# Substitutions in a minibinder against a CATRA-associated protein

The target is the CATRA-Associated Small Protein domain-containing protein from Streptomyces.

Target sequence: MAAEVLGDIPAWRLKQENWNAVGHGLEAMRRALAAGDAAGLRRAVADVEMAGPYRIVGLEDADLLPLPKECRERINELVHVLNSADPTDRAGGWTTPSGDSASSGAAG

Starting binder: SNFYKEKIKKLRESEEYVELKLENFVFKILREGDYVAVSIEEYDPDSPVPIEGIESYAVLDINGEILYSENARAERIAKRYAKEIIKAVQ

Co-folded model of the target and the binder:
Amino acid sequence: MAAEVLGDIPAWRLKQENWNAVGHGLEAMRRALAAGDAAGLRRAVADVEMAGPYRIVGLEDADLLPLPKECRERINELVHVLNSADPTDRAGGWTTPSGDSASSGAAG
Amino acid sequence: SNFYKEKIKKLRESEEYVELKLENFVFKILREGDYVAVSIEEYDPDSPVPIEGIESYAVLDINGEILYSENARAERIAKRYAKEIIKAVQ
């Protein structure tokens, strides 16, 4: 869910106040991930989604802004963290010994 | 946009909705003709009360296509469960 939402945000067009709420929610996600707080993460993801665009079939809202640079940077950081925690990708990191590049992963 | 908000208001004030529980989501569904208003709540599995502040709304057509979504959460969850929602009020 978190990764799916983070993938959706770049296409969003929002008023500034909604982008401010997204920024706050992204920071809350970062804190929840750092703390291992699964419930806090779910809440932060929901808060970001609730700041996301409304949609009405056949109607376009005007005066919306694209993804701010700061939010892009926070999204990229979060995606990196989540990809590192993905059991498949995480297990891949532990499969470094199965590859011959244990030395390439040893510093990490 | 007032048209869909009126459907949602009617759902919020109604006692004649259909309740659907899927995973940790609770849907309250009110069909009015060709329009299906849906409220979406979520609860912590360890709590008997909904998680505060994350209720959201959508309106679907009878084919399960989203006509209105309040935000990205409503869009995603209503889209994921659209078939079950529509089946509940057919």
């Amino acid at each position: 869910m978190a990764a799916e939402v983070l993938g959706d945000i770049p296409a969003w067009r929002l008023k500034q106040e909604n982008w401010n709420a997204v920024g706050h929610g992204l920071e809350a996600m970062r804190r929840a991930l750092a703390a291992g707080d699964a419930a806090g993460l779910r809440r932060a993801v929901a808060d970001v989604e609730m700041a996301g665009p409304y949609r009405i079939v056949g109607l376009e809202d005007a005066d919306l802004l694209p993804l701010p640079k700061e939010c892009r940077e926070r999204i990229n950081e979060l995606v990196h963290v989540l990809n590192s925690a993905d059991p498949t990708d995480r297990a891949g990191g532990w499969t470094t010994p199965s590859g011959d590049s244990a030395s390439s992963g040893a510093a990490g | 946009s007032n048209f869909y908000k009126e459907k949602i208001k009617k759902l919020r004030e109604s006692e004649e909705y259909v309740e659907l529980k899927l995973e940790n989501f609770v849907f309250k569904i009110l069909r009015e003709g060709d329009y299906v208003a849906v409220s979406i709540e979520e609860y912590d599995p360890d709590s008997p009360v909904p998680i505060e502040g994350i209720e959201s709304y959508a309106v679907l057509d009878i084919n399960g296509e989203i006509l209105y979504s309040e935000n990205a959460r409503a869009e995603r969850i209503a889209k994921r469960y659209a078939k079950e929602i529509i089946k509940a009020v057919q």

All structures and binding effects described here are computed predictions, not measurements.

1. The binder's Glu52 makes a backbone hydrogen bond to target Arg43, and its Glu75 forms a salt bridge with target Arg55. Do glutamine in place of Glu52 and arginine in place of Glu75 damage binding?

Prediction: They do; binding suffers. Gln52 keeps the hydrogen bond, but Arg75 puts a positive charge beside target Arg55. Repulsion is the likely cause, though neither substitution is tested alone.

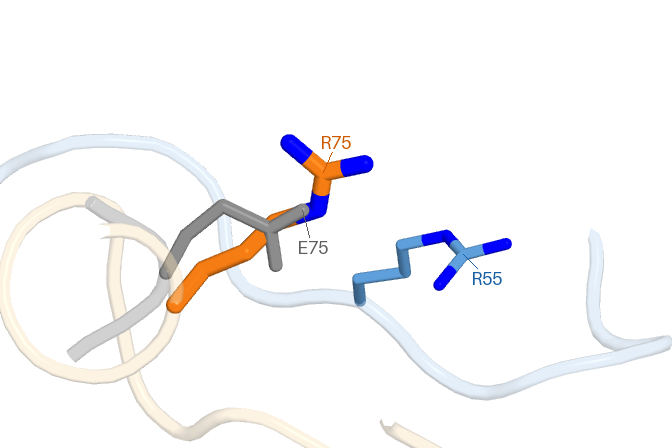
Arginine (orange) in place of Glu75 (gray), with target Arg55 (blue). In every panel, a dashed line is a polar contact in that particular model; the text counts only contacts that most of the models share.

2. The binder's Leu67, on a strand, pairs its backbone with target Val57. If the budget covers only improvements, does histidine in place of Leu67 qualify?

Prediction: It doesn't; binding is about flat. His67 adds contact with target Val57 and keeps the backbone bond, which probably matters more than the side chain.

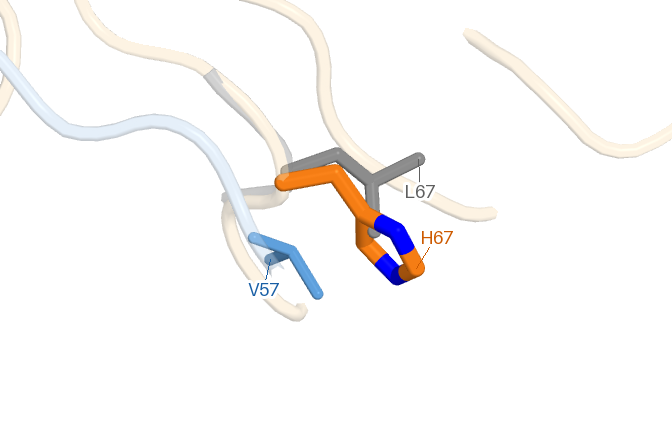
Histidine in place of Leu67, with target Val57.

3. The binder's loop residue Ile54 rests against Arg43, Ala46 and Met50 on a target helix. Does leucine in place of Ile54 affect binding at all?

Prediction: Yes, it strengthens it, and this design becomes the current lead. Leu54 touches the same residues, so its different branching may simply fit better. Binder Ile66 also gains contact with target Arg55.

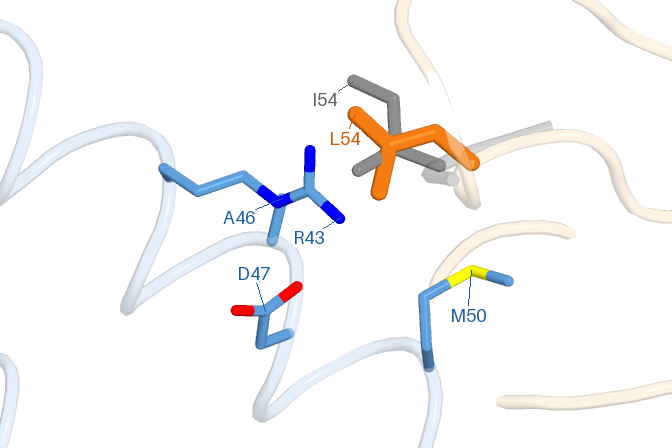
Leucine in place of Ile54, with target Arg43, Ala46, Asp47 and Met50.

4. The binder's helical Arg73 touches target Met50 and holds target Glu49 through a salt bridge and a backbone bond. Does tyrosine in place of Arg73 harm binding?

Prediction: It does; binding suffers badly. Tyr73 keeps the backbone bond and packing, and reaches target Ala46, but that apparently cannot make up for the lost salt bridge.

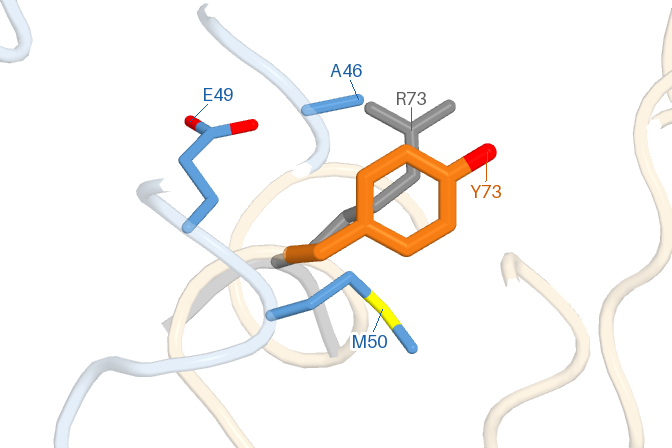
Tyrosine in place of Arg73, with target Ala46, Glu49 and Met50.

5. The binder's Glu52 bonds through its backbone to target Arg43, and its strand residue Tyr68 leans on target Ile56. Do proline in place of Glu52 and alanine in place of Tyr68 qualify as an improvement?

Prediction: They qualify; binding rises sharply, and both join the current lead. Both contacts survive, and binder Tyr4 now meets target Tyr54. Proline may stiffen the loop, while removing the ring may let the strand settle.

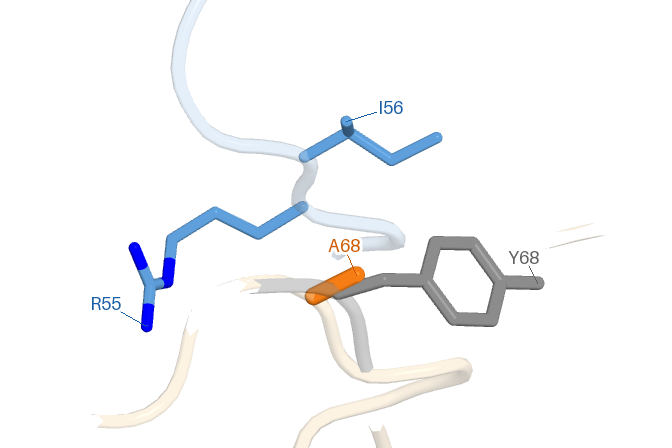
Alanine in place of Tyr68, with target Arg55 and Ile56.

6. The binder's Asn71 touches target Met50, and its Glu75 pairs with target Arg55. Does aspartate in place of both Asn71 and Glu75 do anything to binding?

Prediction: Yes, it weakens it greatly. Both contacts persist, but binder Arg73 loses its salt bridge to target Glu49. The added negative charge at position 71 may disturb that pair, though the shorter Asp75 could contribute.

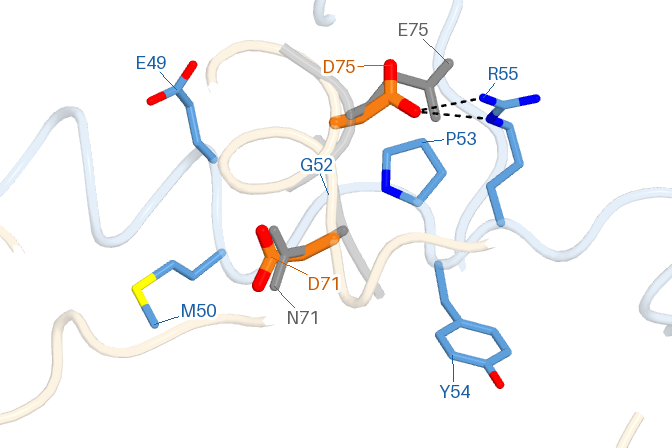
Aspartate in place of Asn71 and Glu75, with target residues including Glu49, Met50 and Arg55.

7. The binder's Arg73 pairs its charge with target Glu49. Does lysine in place of Arg73 damage binding?

Prediction: It does; binding suffers. Lys73 retains the backbone bond and packing but forms no salt bridge, suggesting that arginine's reach and shape matter as well as its charge.

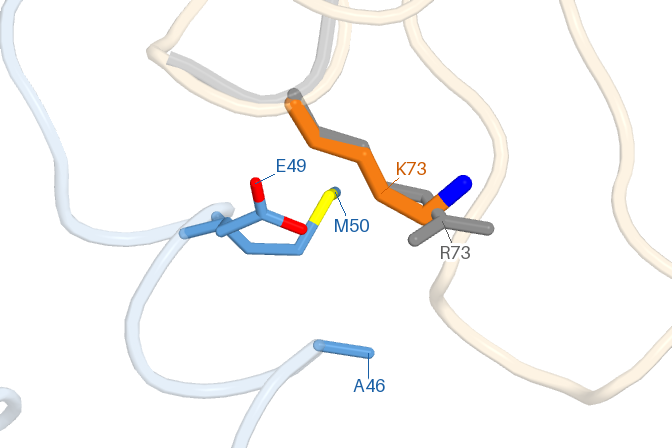
Lysine in place of Arg73, with target Ala46, Glu49 and Met50.

8. The binder's Ser56 grazes target Met50, and its Asn71 sits against that same residue. Do tyrosine in place of Ser56 and histidine in place of Asn71 earn a place by improving binding?

Prediction: They don't; binding falls steeply. His71 still touches target Met50, Tyr56 finds no lasting partner, and binder Pro52 and Leu54 lose hold of target Arg43. The added bulk may displace their loop.

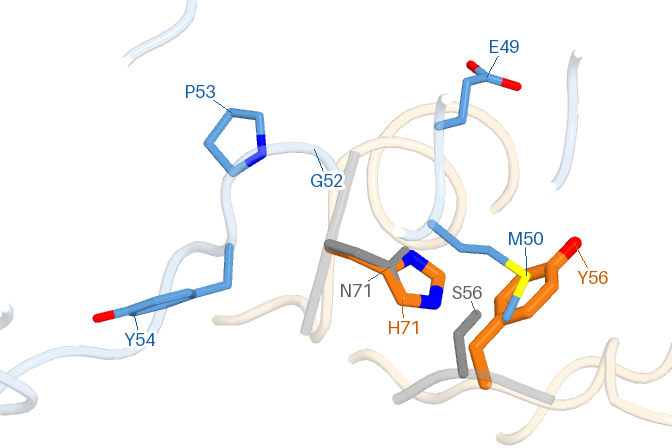
Histidine in place of Asn71 and tyrosine in place of Ser56, with target residues including Glu49 and Met50.

9. The binder's loop residue Ile66 makes a backbone hydrogen bond to target Arg55. Does glutamine in place of Ile66 make any difference?

Prediction: Yes, it weakens binding. Gln66 has no persistent contact with the target. Isoleucine's branched side chain may help position the backbone for that bond.

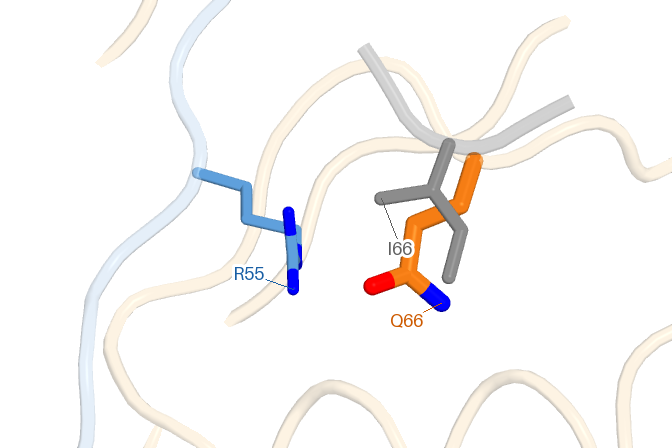
Glutamine in place of Ile66, with target Arg55.

10. The binder's Ala68 lies against target Ile56. Does restoring tyrosine in place of Ala68 hurt binding?

Prediction: It does, severely. Tyr68 still touches target Ile56, while binder Tyr4 loses target Tyr54. This reversal isolates a benefit of alanine from round 5, perhaps because the rigid ring fits poorly here.

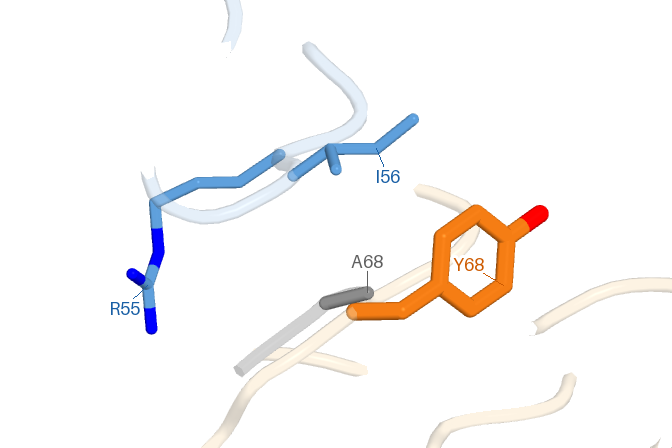
Tyrosine in place of Ala68, with target Arg55 and Ile56.

11. The binder's Pro52 bonds to target Arg43, and its Ala68 touches target Ile56. Do lysine in place of Pro52 and tyrosine in place of Ala68 qualify as a gain?

Prediction: They don't; binding drops heavily, although both contacts remain. Tyrosine alone is costly enough to explain this, so lysine's effect is unresolved.

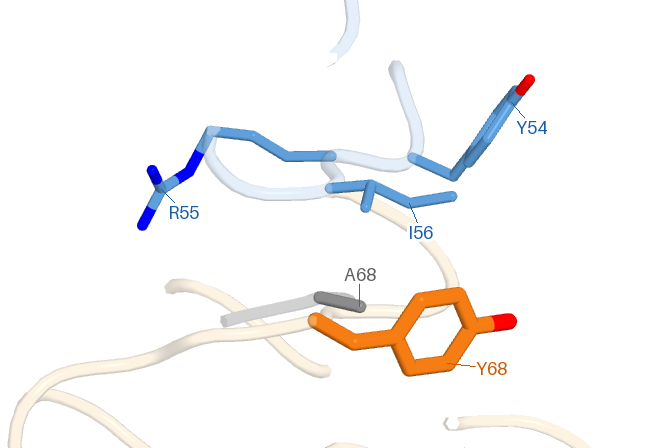
Tyrosine in place of Ala68, with target Tyr54, Arg55 and Ile56.

12. The binder's Ile51 brushes target Arg43, and its Ala72 nestles against target Trp12 and Glu49. Do methionine in place of Ile51 and histidine in place of Ala72 change binding at all?

Prediction: Yes, they weaken it greatly. Met51 settles against target Arg43, and His72 adds contacts including a hydrogen bond to target Asp8. However, binder Leu67 loses its backbone bond to target Val57, so accommodating the new side chains may pull the strand away.

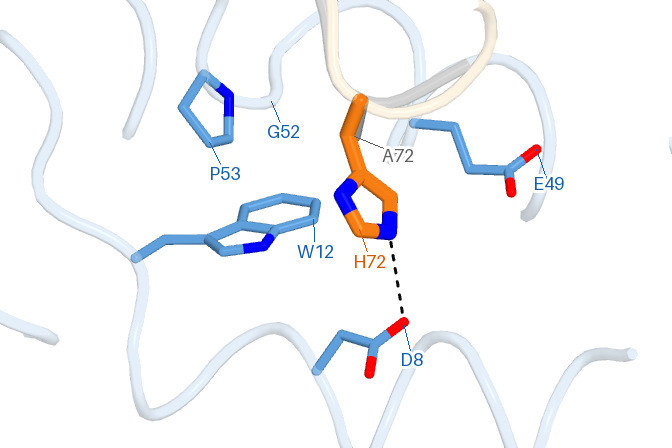
Histidine in place of Ala72, with target residues including Asp8, Trp12 and Glu49.

13. The binder's Glu70 skims target Gly52, Pro53 and Tyr54, and its Glu75 pairs with target Arg55. Do histidine in place of Glu70 and leucine in place of Glu75 damage binding?

Prediction: They do; binding suffers badly. His70 only grazes the target, and Leu75 touches target Arg55 without pairing its charge. The missing salt bridge probably explains part of the loss.

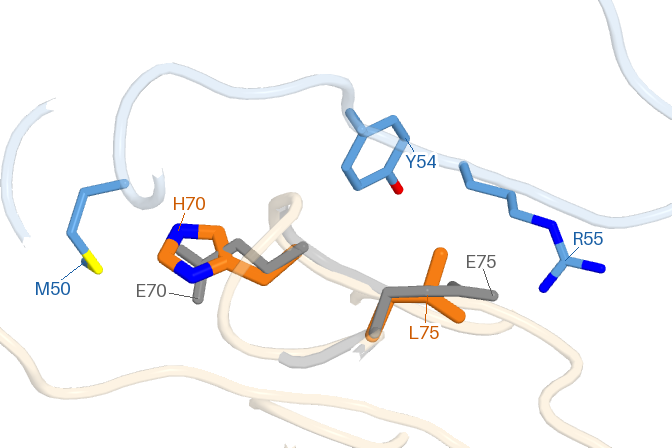
Histidine in place of Glu70 and leucine in place of Glu75, with target Met50, Tyr54 and Arg55.

14. The binder's Ile66 bonds to target Arg55, and its Ala68 meets target Ile56. On a budget reserved for gains, do leucine in place of Ile66 and tyrosine in place of Ala68 qualify?

Prediction: They don't; binding falls sharply. Leu66 trades the hydrogen bond for packing, and binder Lys79 nears the like-charged target Arg55. Tyr68, still against target Ile56, could account for the decline by itself.

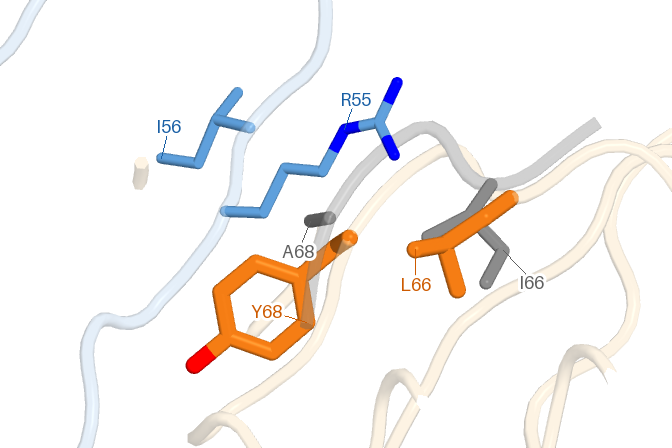
Tyrosine in place of Ala68 and leucine in place of Ile66, with target Arg55 and Ile56.

15. The binder's Glu70 makes only glancing contact with target Gly52, Pro53 and Tyr54. Does serine in place of Glu70 do anything?

Prediction: Yes, it weakens binding. Ser70 just brushes target Tyr54, and binder Ala68 loses target Ile56. Glutamate's own contacts hardly explain this; it may steady the neighbouring strand.

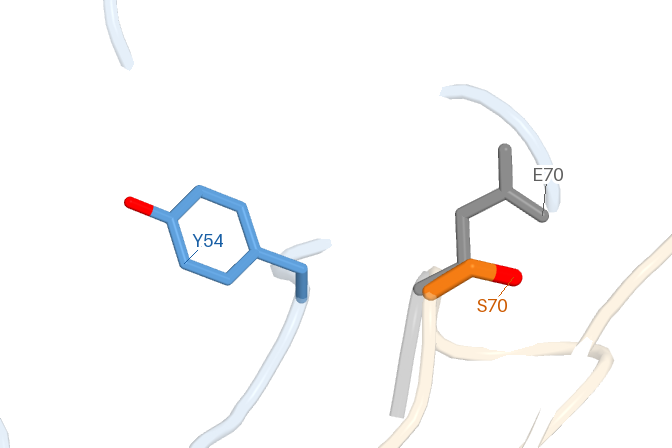
Serine in place of Glu70, with target Tyr54.

16. The binder's strand residue Ser56 scarcely reaches target Met50. Does threonine in place of Ser56 harm binding?

Prediction: It doesn't; binding improves, and threonine joins the current lead. Thr56 rests against target Met50, probably because its extra methyl group fills a small gap beside that nonpolar side chain.

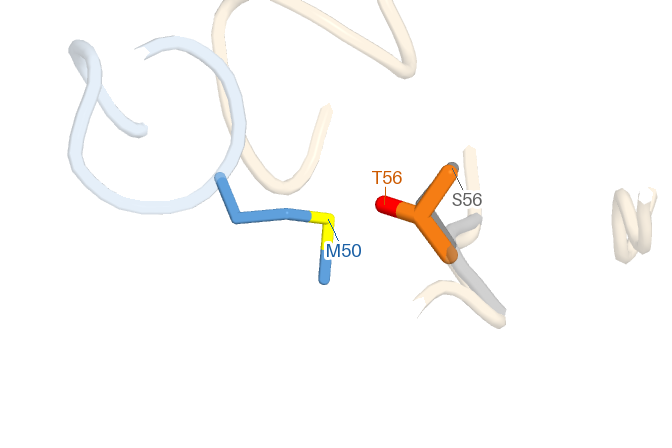
Threonine in place of Ser56, with target Met50.

17. The binder's Ala68 contacts target Ile56. Does methionine in place of Ala68 qualify as an improvement?

Prediction: It doesn't; binding is roughly flat, and alanine stays. Met68 touches target Ile56 and Tyr54, while binder Tyr4 loses the latter. A flexible chain seems to fit where a rigid ring struggles.

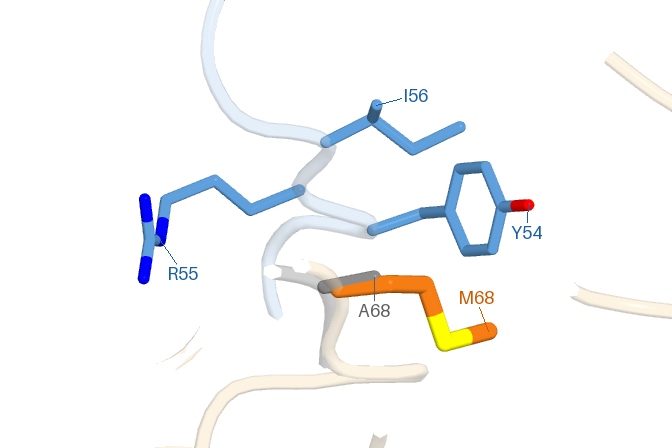
Methionine in place of Ala68, with target Tyr54, Arg55 and Ile56.

The best design overall carries Pro52, Leu54, Thr56 and Ala68. It is predicted to bind far better than the starting binder, with a confidently modelled interface.

Final binder: SNFYKEKIKKLRESEEYVELKLENFVFKILREGDYVAVSIEEYDPDSPVPIPGLETYAVLDINGEILASENARAERIAKRYAKEIIKAVQ

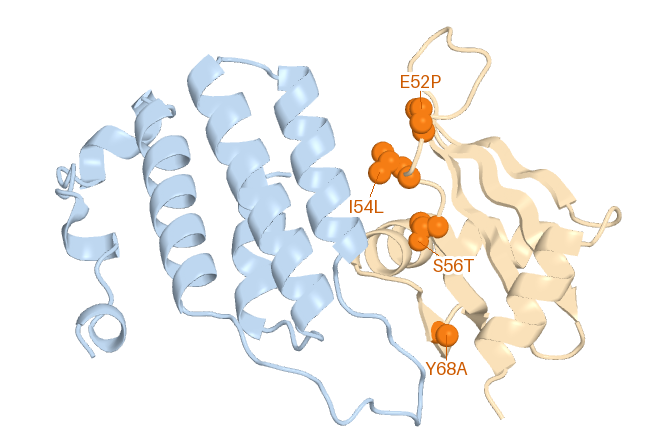
The final complex, with the target pale blue, the binder pale orange and the substituted side chains as orange spheres.

What does this target want from a binder? The predictions favor modest side chains around target Met50, with leucine at binder position 54, threonine at 56 and Asn71 retained. They also favor a binder strand whose Leu67 and Ser69 pair backbones with target Val57 and Arg55. Between them, binder position 68 suits alanine or methionine, while Ile66 and Glu70 are best kept. Binder Pro52 bonds to target Arg43, though its separate benefit is untested.

For charge, the predictions favor binder Arg73 and Arg76 facing target Glu49, and binder Glu75 facing target Arg55. In the binder, they disfavor tyrosine at 68 and either tyrosine or lysine at 73. Paired substitutions also caution, less conclusively, against rings at 56, 71 or 72, an acid at 71 and losing the acid at 75.